The target was an archease domain-containing protein: MNGYKEVEHTADIALQVWAEDFYTLLRKAAEGLYALMGVKLATASTLQRLFTLPQGSKETILVDFLTELLFLVEEDGLFLSGFCFDASQDAISVRSTGEKILTLSREIKAVTFHNLHVETTDQGFSTTITFDV

The starting nanobody, numbered sequentially along its chain, was: QVQLQESGGGLVQAGGSLRLSCAASGNVSSIRYMGWYRQAPGKEREFVASINRKGRTLYADSVKGRFTISRDNAKNTVYLQMNSLKPEDTAVYYCAVKVSTGGDISFSYPYWGQGTQVTVSS

Folding the sequences together gives this model.
Amino acid sequence: MNGYKEVEHTADIALQVWAEDFYTLLRKAAEGLYALMGVKLATASTLQRLFTLPQGSKETILVDFLTELLFLVEEDGLFLSGFCFDASQDAISVRSTGEKILTLSREIKAVTFHNLHVETTDQGFSTTITFDV
Amino acid sequence: QVQLQESGGGLVQAGGSLRLSCAASGNVSSIRYMGWYRQAPGKEREFVASINRKGRTLYADSVKGRFTISRDNAKNTVYLQMNSLKPEDTAVYYCAVKVSTGGDISFSYPYWGQGTQVTVSS
């Protein structure tokens, strides 16, 4: 099973994510992040976006991935989907489709490492991700 | 291309402070954000801190409250002020920058410095 769920916290917001494999975990984390932000898209026009993530722990890769998404929202007003991941010895290449954002209902300032653990489960992977708002 | 020059590492007593710096040169207009990673012997490289062009920062939990990242945009230099150092902070610290190209396709490439050793004695 693959999915995500917002989890209530005091001043911060958390997202619970689970998936059958790590790349599906990244896709569901992206979907959950955009849902937390309340993204509304402006047009049907699409763009390509390529970026790389350094190899490292699953937690570092996850934070680097979500940080890039937040950066693109903040700097370029872009929503990404359709992620393709290609791993090499040194990096993970990410190819995606980008769409312009019309509005957000909630600003997220950063993804954090607070109590972040990507756990292996019988069904794949699970984690809880905390964001600064 | 972007070239990185790190400095400020060394040996320090537990509880002490160090300030790392990393100056970027070359095609600096393509830099989207700058940061620090570290790697202790036998461990994976881990994120420490980052800062974007607008000054938004991100910290690993293990350093939050003790380390401060800052950026001088005029000098294209990022700093890591490390206070209340602990022996577990001992590692090679790497400056990292991510660059991207403009247009319809954006590429983000991490560039790494050579690393500077930080050793915290008890």

All structures and outcomes here came from computational prediction, and none was measured.

## Candidate 1: R56N, F107L

With R56N and F107L, predicted binding roughly matched the starting nanobody, which remained the working design. In CDR2, Asn56 lay against target Lys109 as arginine had, and in CDR3, Leu107 took over phenylalanine's contact with target Leu50. Binder Lys98 gained bonds to target Thr52 and Glu68, without evident benefit.

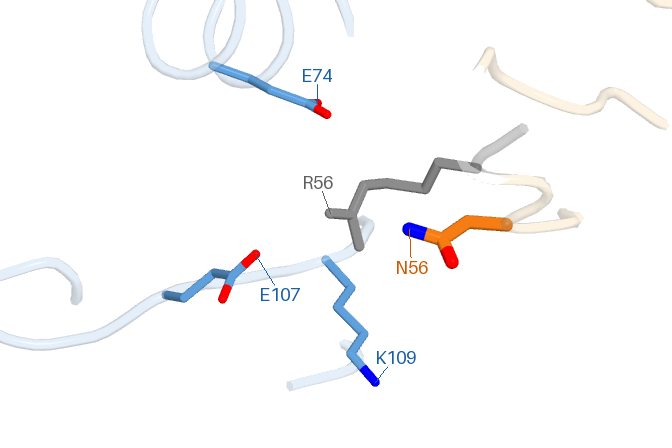
R56N near target Glu74 and Lys109, with the old side chain gray, the new one orange and target residues blue. The close-ups each come from a single predicted structure, whose polar contacts are dashed; the text goes by what most predictions agree on, which may be fewer bonds.

## Candidate 2: R56S, S106N

Following R56S and S106N, predicted binding was reduced. Binder Arg56 had rested on target Lys109, while CDR3 Ser106 had touched target Arg49 and paired backbones with Leu50. The variant could not be placed reliably, leaving the cause unclear.

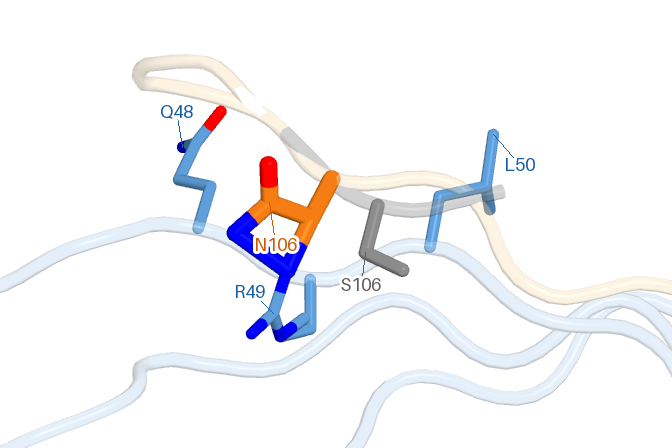
S106N beside target Gln48, Arg49 and Leu50.

## Candidate 3: Y59Q, Y109D

The predicted change for Y59Q and Y109D was a decrease in binding. The tyrosines, in CDR2 and CDR3, had only grazed target Phe113 and Thr52, respectively. Their rings may have supported the nanobody's own structure, but no dependable complex emerged to check this.

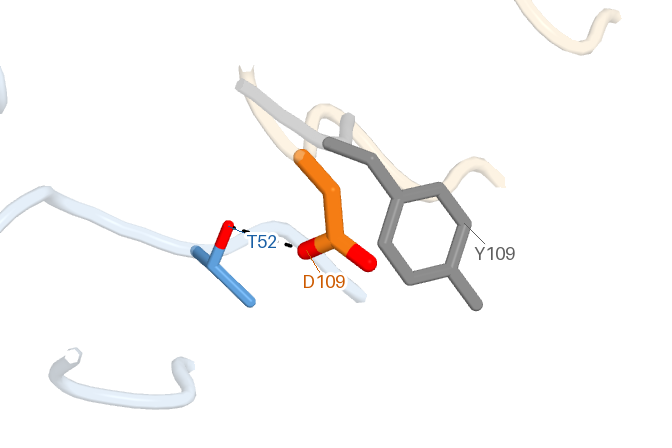
Y109D beside target Thr52.

## Candidate 4: K54Y, P110L

Set against the working design, the K54Y and P110L variant was about equal in predicted binding. CDR2 Tyr54 replaced lysine's salt bridge to target Glu75 with a hydrogen bond and packing. CDR3 Leu110 reached target Pro54, whereas proline had merely brushed Thr52. Gains and losses may have cancelled, and neither substitution was kept.

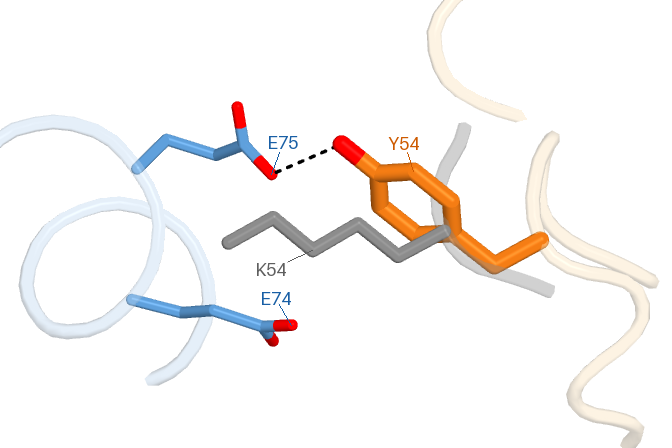
K54Y beside target Glu74 and Glu75.

## Candidate 5: R56N, L58F

R56N with L58F was predicted to underperform the working design, and its placement was uncertain. CDR2 Leu58 had sat loosely among target Val63, Thr67, Val111 and Thr112. Since candidate 1 tolerated R56N, the bulkier ring was the likelier culprit.

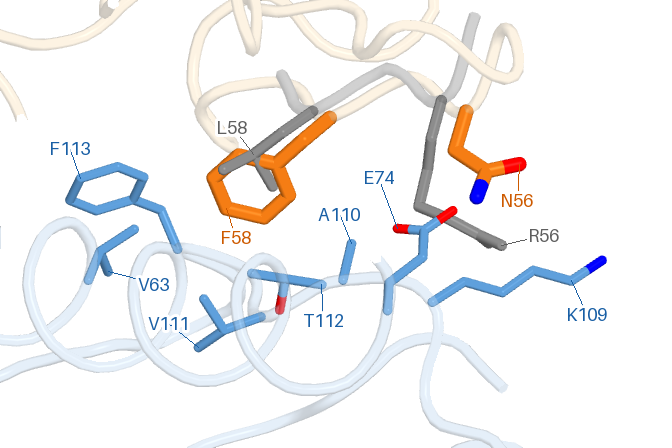
L58F and R56N near target Val63, Lys109, Val111 and Phe113.

## Candidate 6: D104W, S106H

After D104W and S106H in CDR3, modelled binding was essentially unaltered, and neither was kept. His106 preserved serine's contacts and added a hydrogen bond to target Asp76. Trp104 lost aspartate's backbone hydrogen bond to target Arg49 and, despite its size, only skimmed the surface.

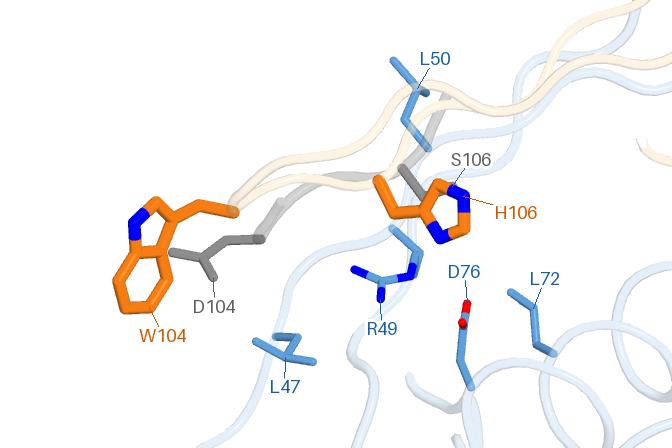
S106H and D104W near target Leu47, Arg49, Leu50 and Asp76.

## Candidate 7: K54R, L58I, G103Y

For K54R, L58I and G103Y, computed binding decreased. Arginine retained the charge that had paired with target Glu75, but Ile58 added branching near the backbone, and Tyr103 replaced a flexible CDR3 glycine near target Arg49. Without a trustworthy complex, none could be singled out.

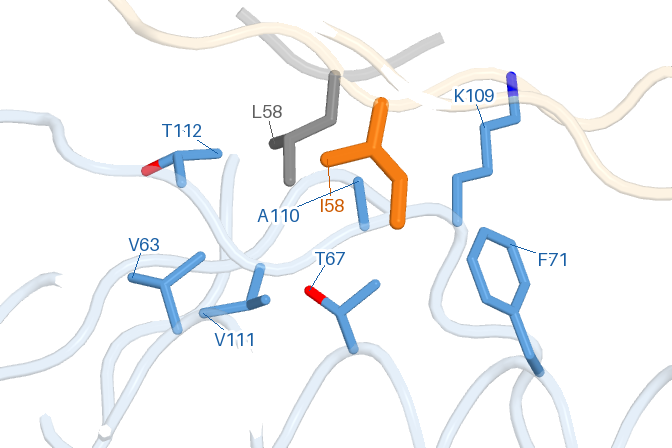
L58I among target Val63, Thr67, Val111 and Thr112.

## Candidate 8: Y33K, S108T

Compared with the working design, the Y33K and S108T variant was inferior in predicted binding and had no convincing placement. CDR1 Tyr33 had leaned on target Phe71, and the backbone of CDR3 Ser108 had hydrogen-bonded to target Thr52. Losing the ring or crowding that pairing with a methyl group could have hurt.

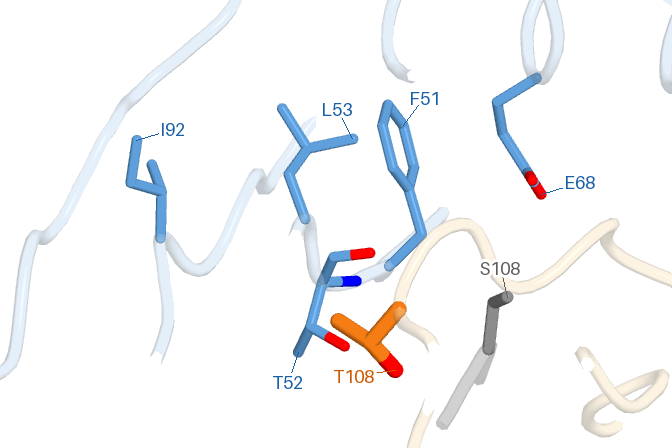
S108T, laid onto the earlier design's pose, near target Phe51, Thr52 and Glu68.

## Candidate 9: S100R, S106V

S100R with S106V was predicted to outperform the working design, and both were carried forward. CDR3 Ser100 had made no lasting contact, whereas arginine lay against target Phe71 and formed a salt bridge with Asp76, despite the like charge of target Arg49 nearby. Val106 kept serine's contacts, and valine generally suits strand pairing. Binder Lys98 also gained a salt bridge to target Glu68. Either substitution could have contributed.

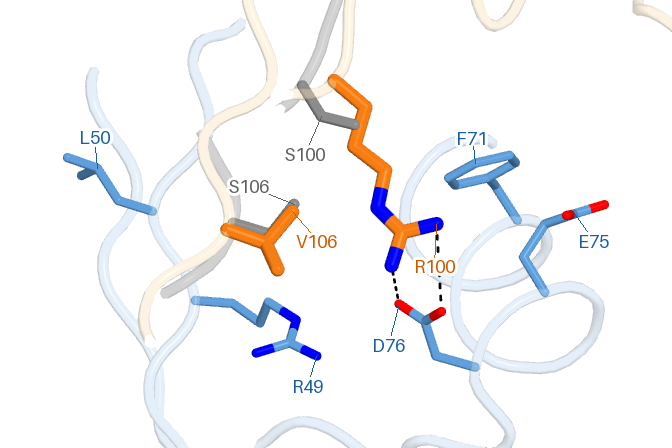
S106V and S100R near target Arg49, Leu50, Phe71 and Asp76.

## Candidate 10: R32L, R100N, S108R

Following R32L, R100N and S108R, predicted binding was sharply reduced, with no reliable complex. CDR1 Arg32 and CDR3 Arg100 had formed salt bridges with target Glu68 and Asp76, respectively, which neutral replacements could not supply. Arg108 also put a long side chain where serine had fitted against target Phe51 and Glu68.

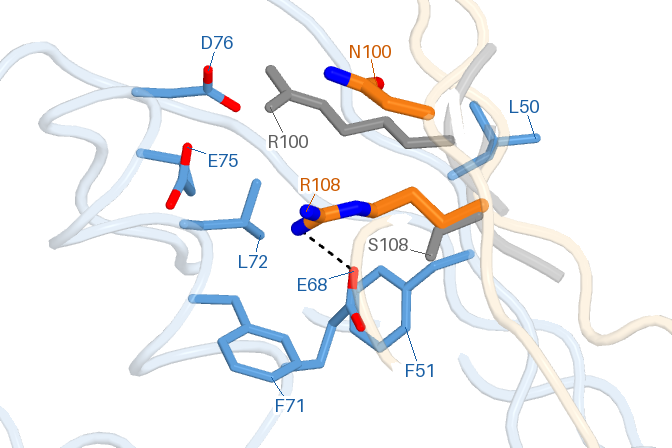
S108R and R100N near target Phe51, Glu68, Phe71 and Asp76.

## Candidate 11: D104Y, F107I, Y109F

The expected effect of D104Y, F107I and Y109F was a decrease in binding. Binder Phe109 settled closer to target Thr52, but Tyr104 stayed peripheral and Ile107 gave up most of the contact with target Leu50. That looser hydrophobic packing may have outweighed the gain.

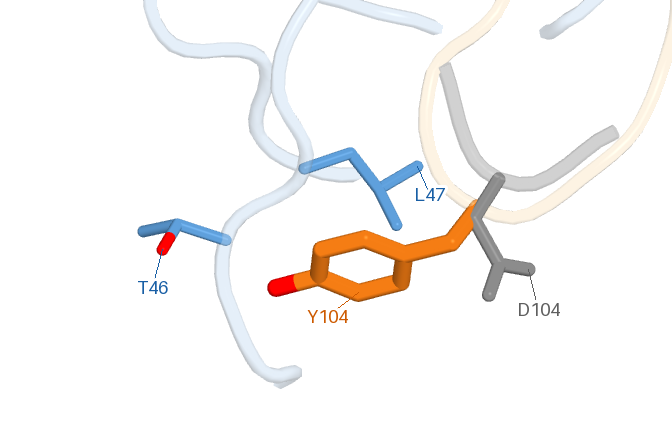
D104Y beside target Thr46 and Leu47.

## Candidate 12: R32P, I105H

Against the working design, the R32P and I105H variant showed inferior modelled binding. Pro32 still met target Phe71 but lost the salt bridge to Glu68, a plausible cost, and binder Arg100 slipped off Phe71. CDR3 His105, like isoleucine, made only glancing contact.

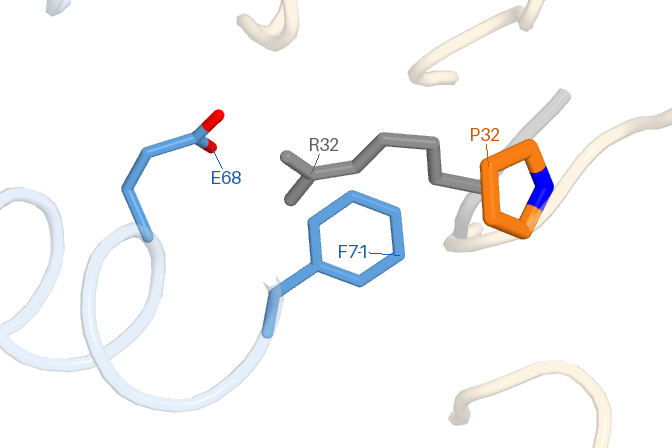
R32P beside target Glu68 and Phe71.

## Candidate 13: Y33Q, F107Y

Y33Q with F107Y was predicted to outperform the working design by a wide margin, and both were kept. Tyr107 stayed against target Leu50 and added a hydrogen bond to Thr52, as its hydroxyl allows. Binder position 33 traded a faint contact with target Asp64 for one with Thr67. Binder Lys54 and Arg56 also gained salt bridges to target Glu75 and Glu74, so the benefit may have been spread across the interface.

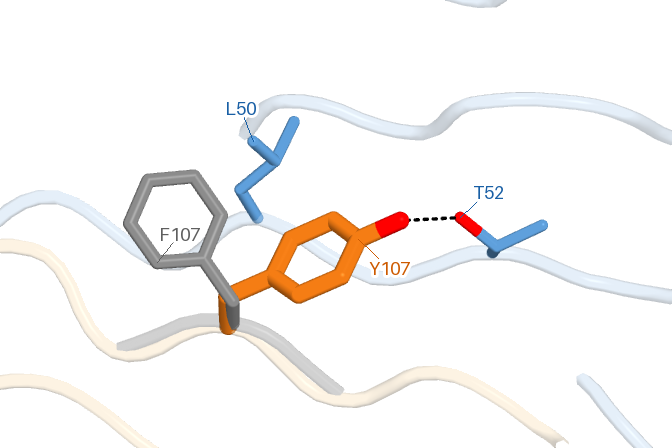
F107Y beside target Leu50 and Thr52.

## Candidate 14: Y59F, S108G

After Y59F and S108G, computed binding fell steeply. Binder position 59 still only grazed target Phe113. Ser108 had paired backbones with both target Leu50 and Thr52, whereas glycine bonded only to Thr52, suggesting that its flexibility loosened the strand pairing.

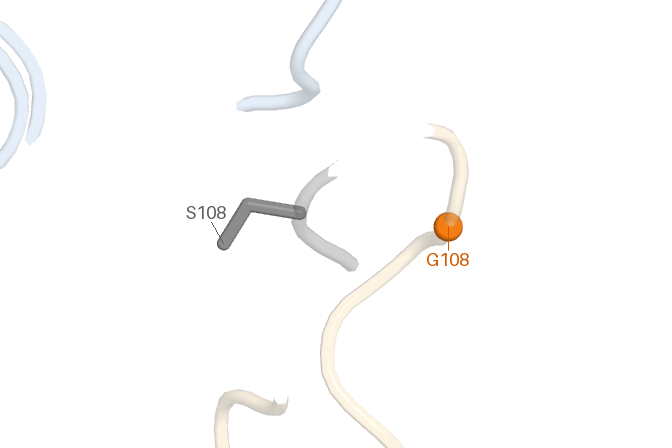
S108G, with the old binder laid onto the new pose.

## Candidate 15: R32N, L58F, I105V

For R32N, L58F and I105V, the prediction was a large decrease in binding, without a credible placement. Asn32 lacked the charge that had engaged target Glu68, and Phe58 enlarged a leucine by then resting on target Phe113. Both seemed likelier causes than trimming Ile105, which had scarcely reached target Gln48.

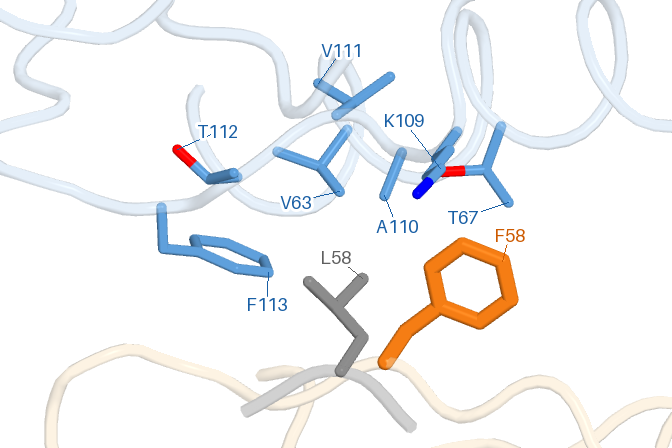
L58F among target Val63, Thr67, Val111 and Phe113.

## Candidate 16: R32Y, R100S

Beside the working design, the R32Y and R100S variant was far inferior in predicted binding. Tyr32 stayed on target Phe71 and exchanged the Glu68 salt bridge for a hydrogen bond. Ser100 lost the bridge to target Asp76 and most contact with Phe71, probably the greater cost. Binder Lys54 also lost its bridge to target Glu75.

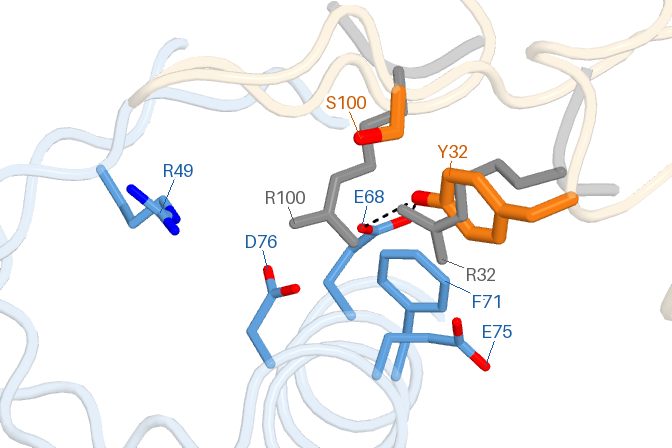
R32Y and R100S near target Glu68, Phe71 and Asp76.

## Candidate 17: R32Y, Y107M, P110I

Together, R32Y, Y107M and P110I were predicted to outperform the working design, and all were carried forward. Tyr32 hydrogen-bonded to target Glu68 and lay against both it and Phe71. Met107 still covered target Leu50 but lost the bond to Thr52. Ile110, which unlike proline has a backbone NH, made a backbone hydrogen bond to target Thr52 and reached Leu53 and Pro54. Tolerance of R32Y here pointed to R100S as candidate 16's problem.

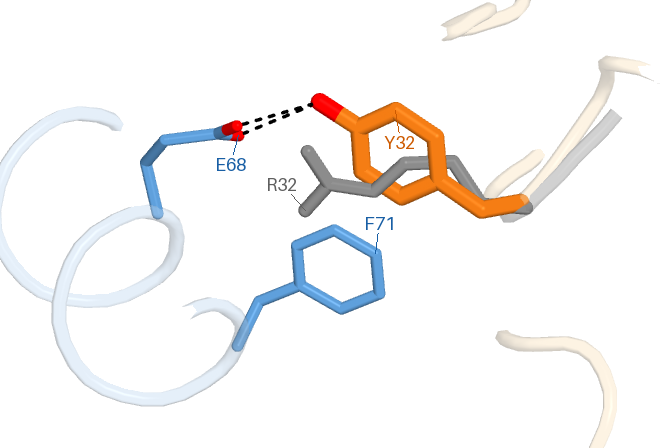
R32Y beside target Glu68 and Phe71.

## Candidate 18: R100G, M107K, I110D

Following R100G, M107K and I110D, predicted binding was greatly reduced. Gly100 lost all of arginine's contacts, while Lys107 still met target Leu50. Asp110 hydrogen-bonded to target Thr52 but left Leu53 and Pro54. Placing charges along this hydrophobic stretch probably compounded the loss of arginine, and framework contacts with target Ser57 and Thr60 also dropped away.

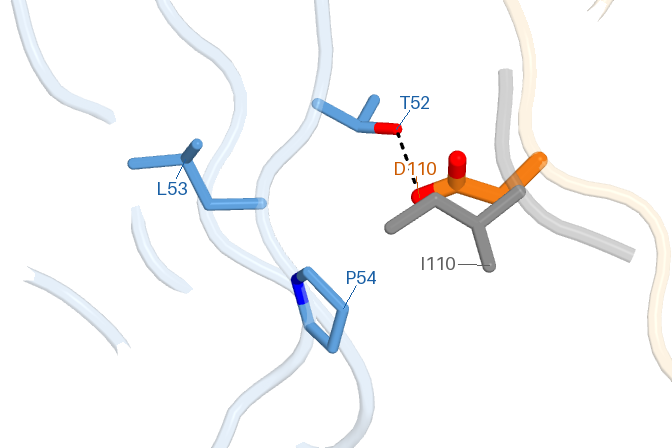
I110D beside target Thr52, Leu53 and Pro54.

## What the predictions favored

The best design was candidate 17, predicted to bind far better than the start and carrying R32Y, Y33Q, S100R, S106V, F107M and P110I: QVQLQESGGGLVQAGGSLRLSCAASGNVSSIYQMGWYRQAPGKEREFVASINRKGRTLYADSVKGRFTISRDNAKNTVYLQMNSLKPEDTAVYYCAVKVRTGGDIVMSYIYWGQGTQVTVSS

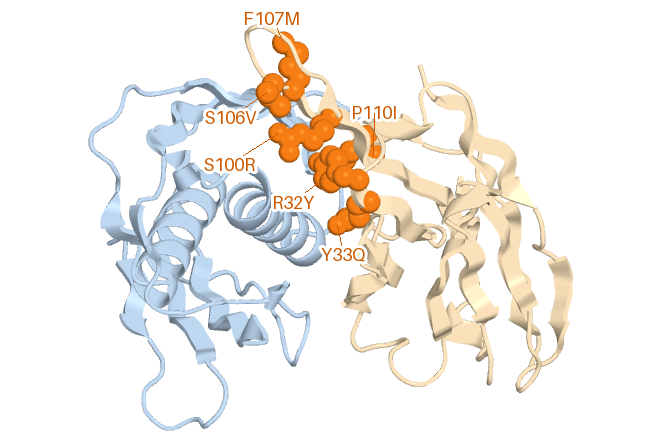
The final complex, with the target pale blue, the binder pale orange and side chains changed from the start as orange spheres.

The predictions favored a CDR3 that paired backbones with target Leu50 and Thr52. That meant a small serine at binder position 108, surrounded by Val106, a sizeable uncharged side chain at 107, and a hydrophobic one at 110 reaching target Leu53 and Pro54.

Along the target's acidic helix, they favored binder Arg100 against Phe71 and Asp76, tyrosine or arginine at binder position 32 against Glu68 and Phe71, and positive side chains at 54 and 56 facing Glu74 and Glu75. The unchanged framework contributed too, with binder Tyr37 bonding to target Asp64 and binder Phe47 joining Leu58 on target Phe113.

The changes to avoid were removing Arg100, replacing Ser108 with glycine, threonine or arginine, swapping Leu58 for phenylalanine or isoleucine, and putting leucine, proline or asparagine at binder position 32. Because substitutions always came in groups, each single-position preference remained an inference.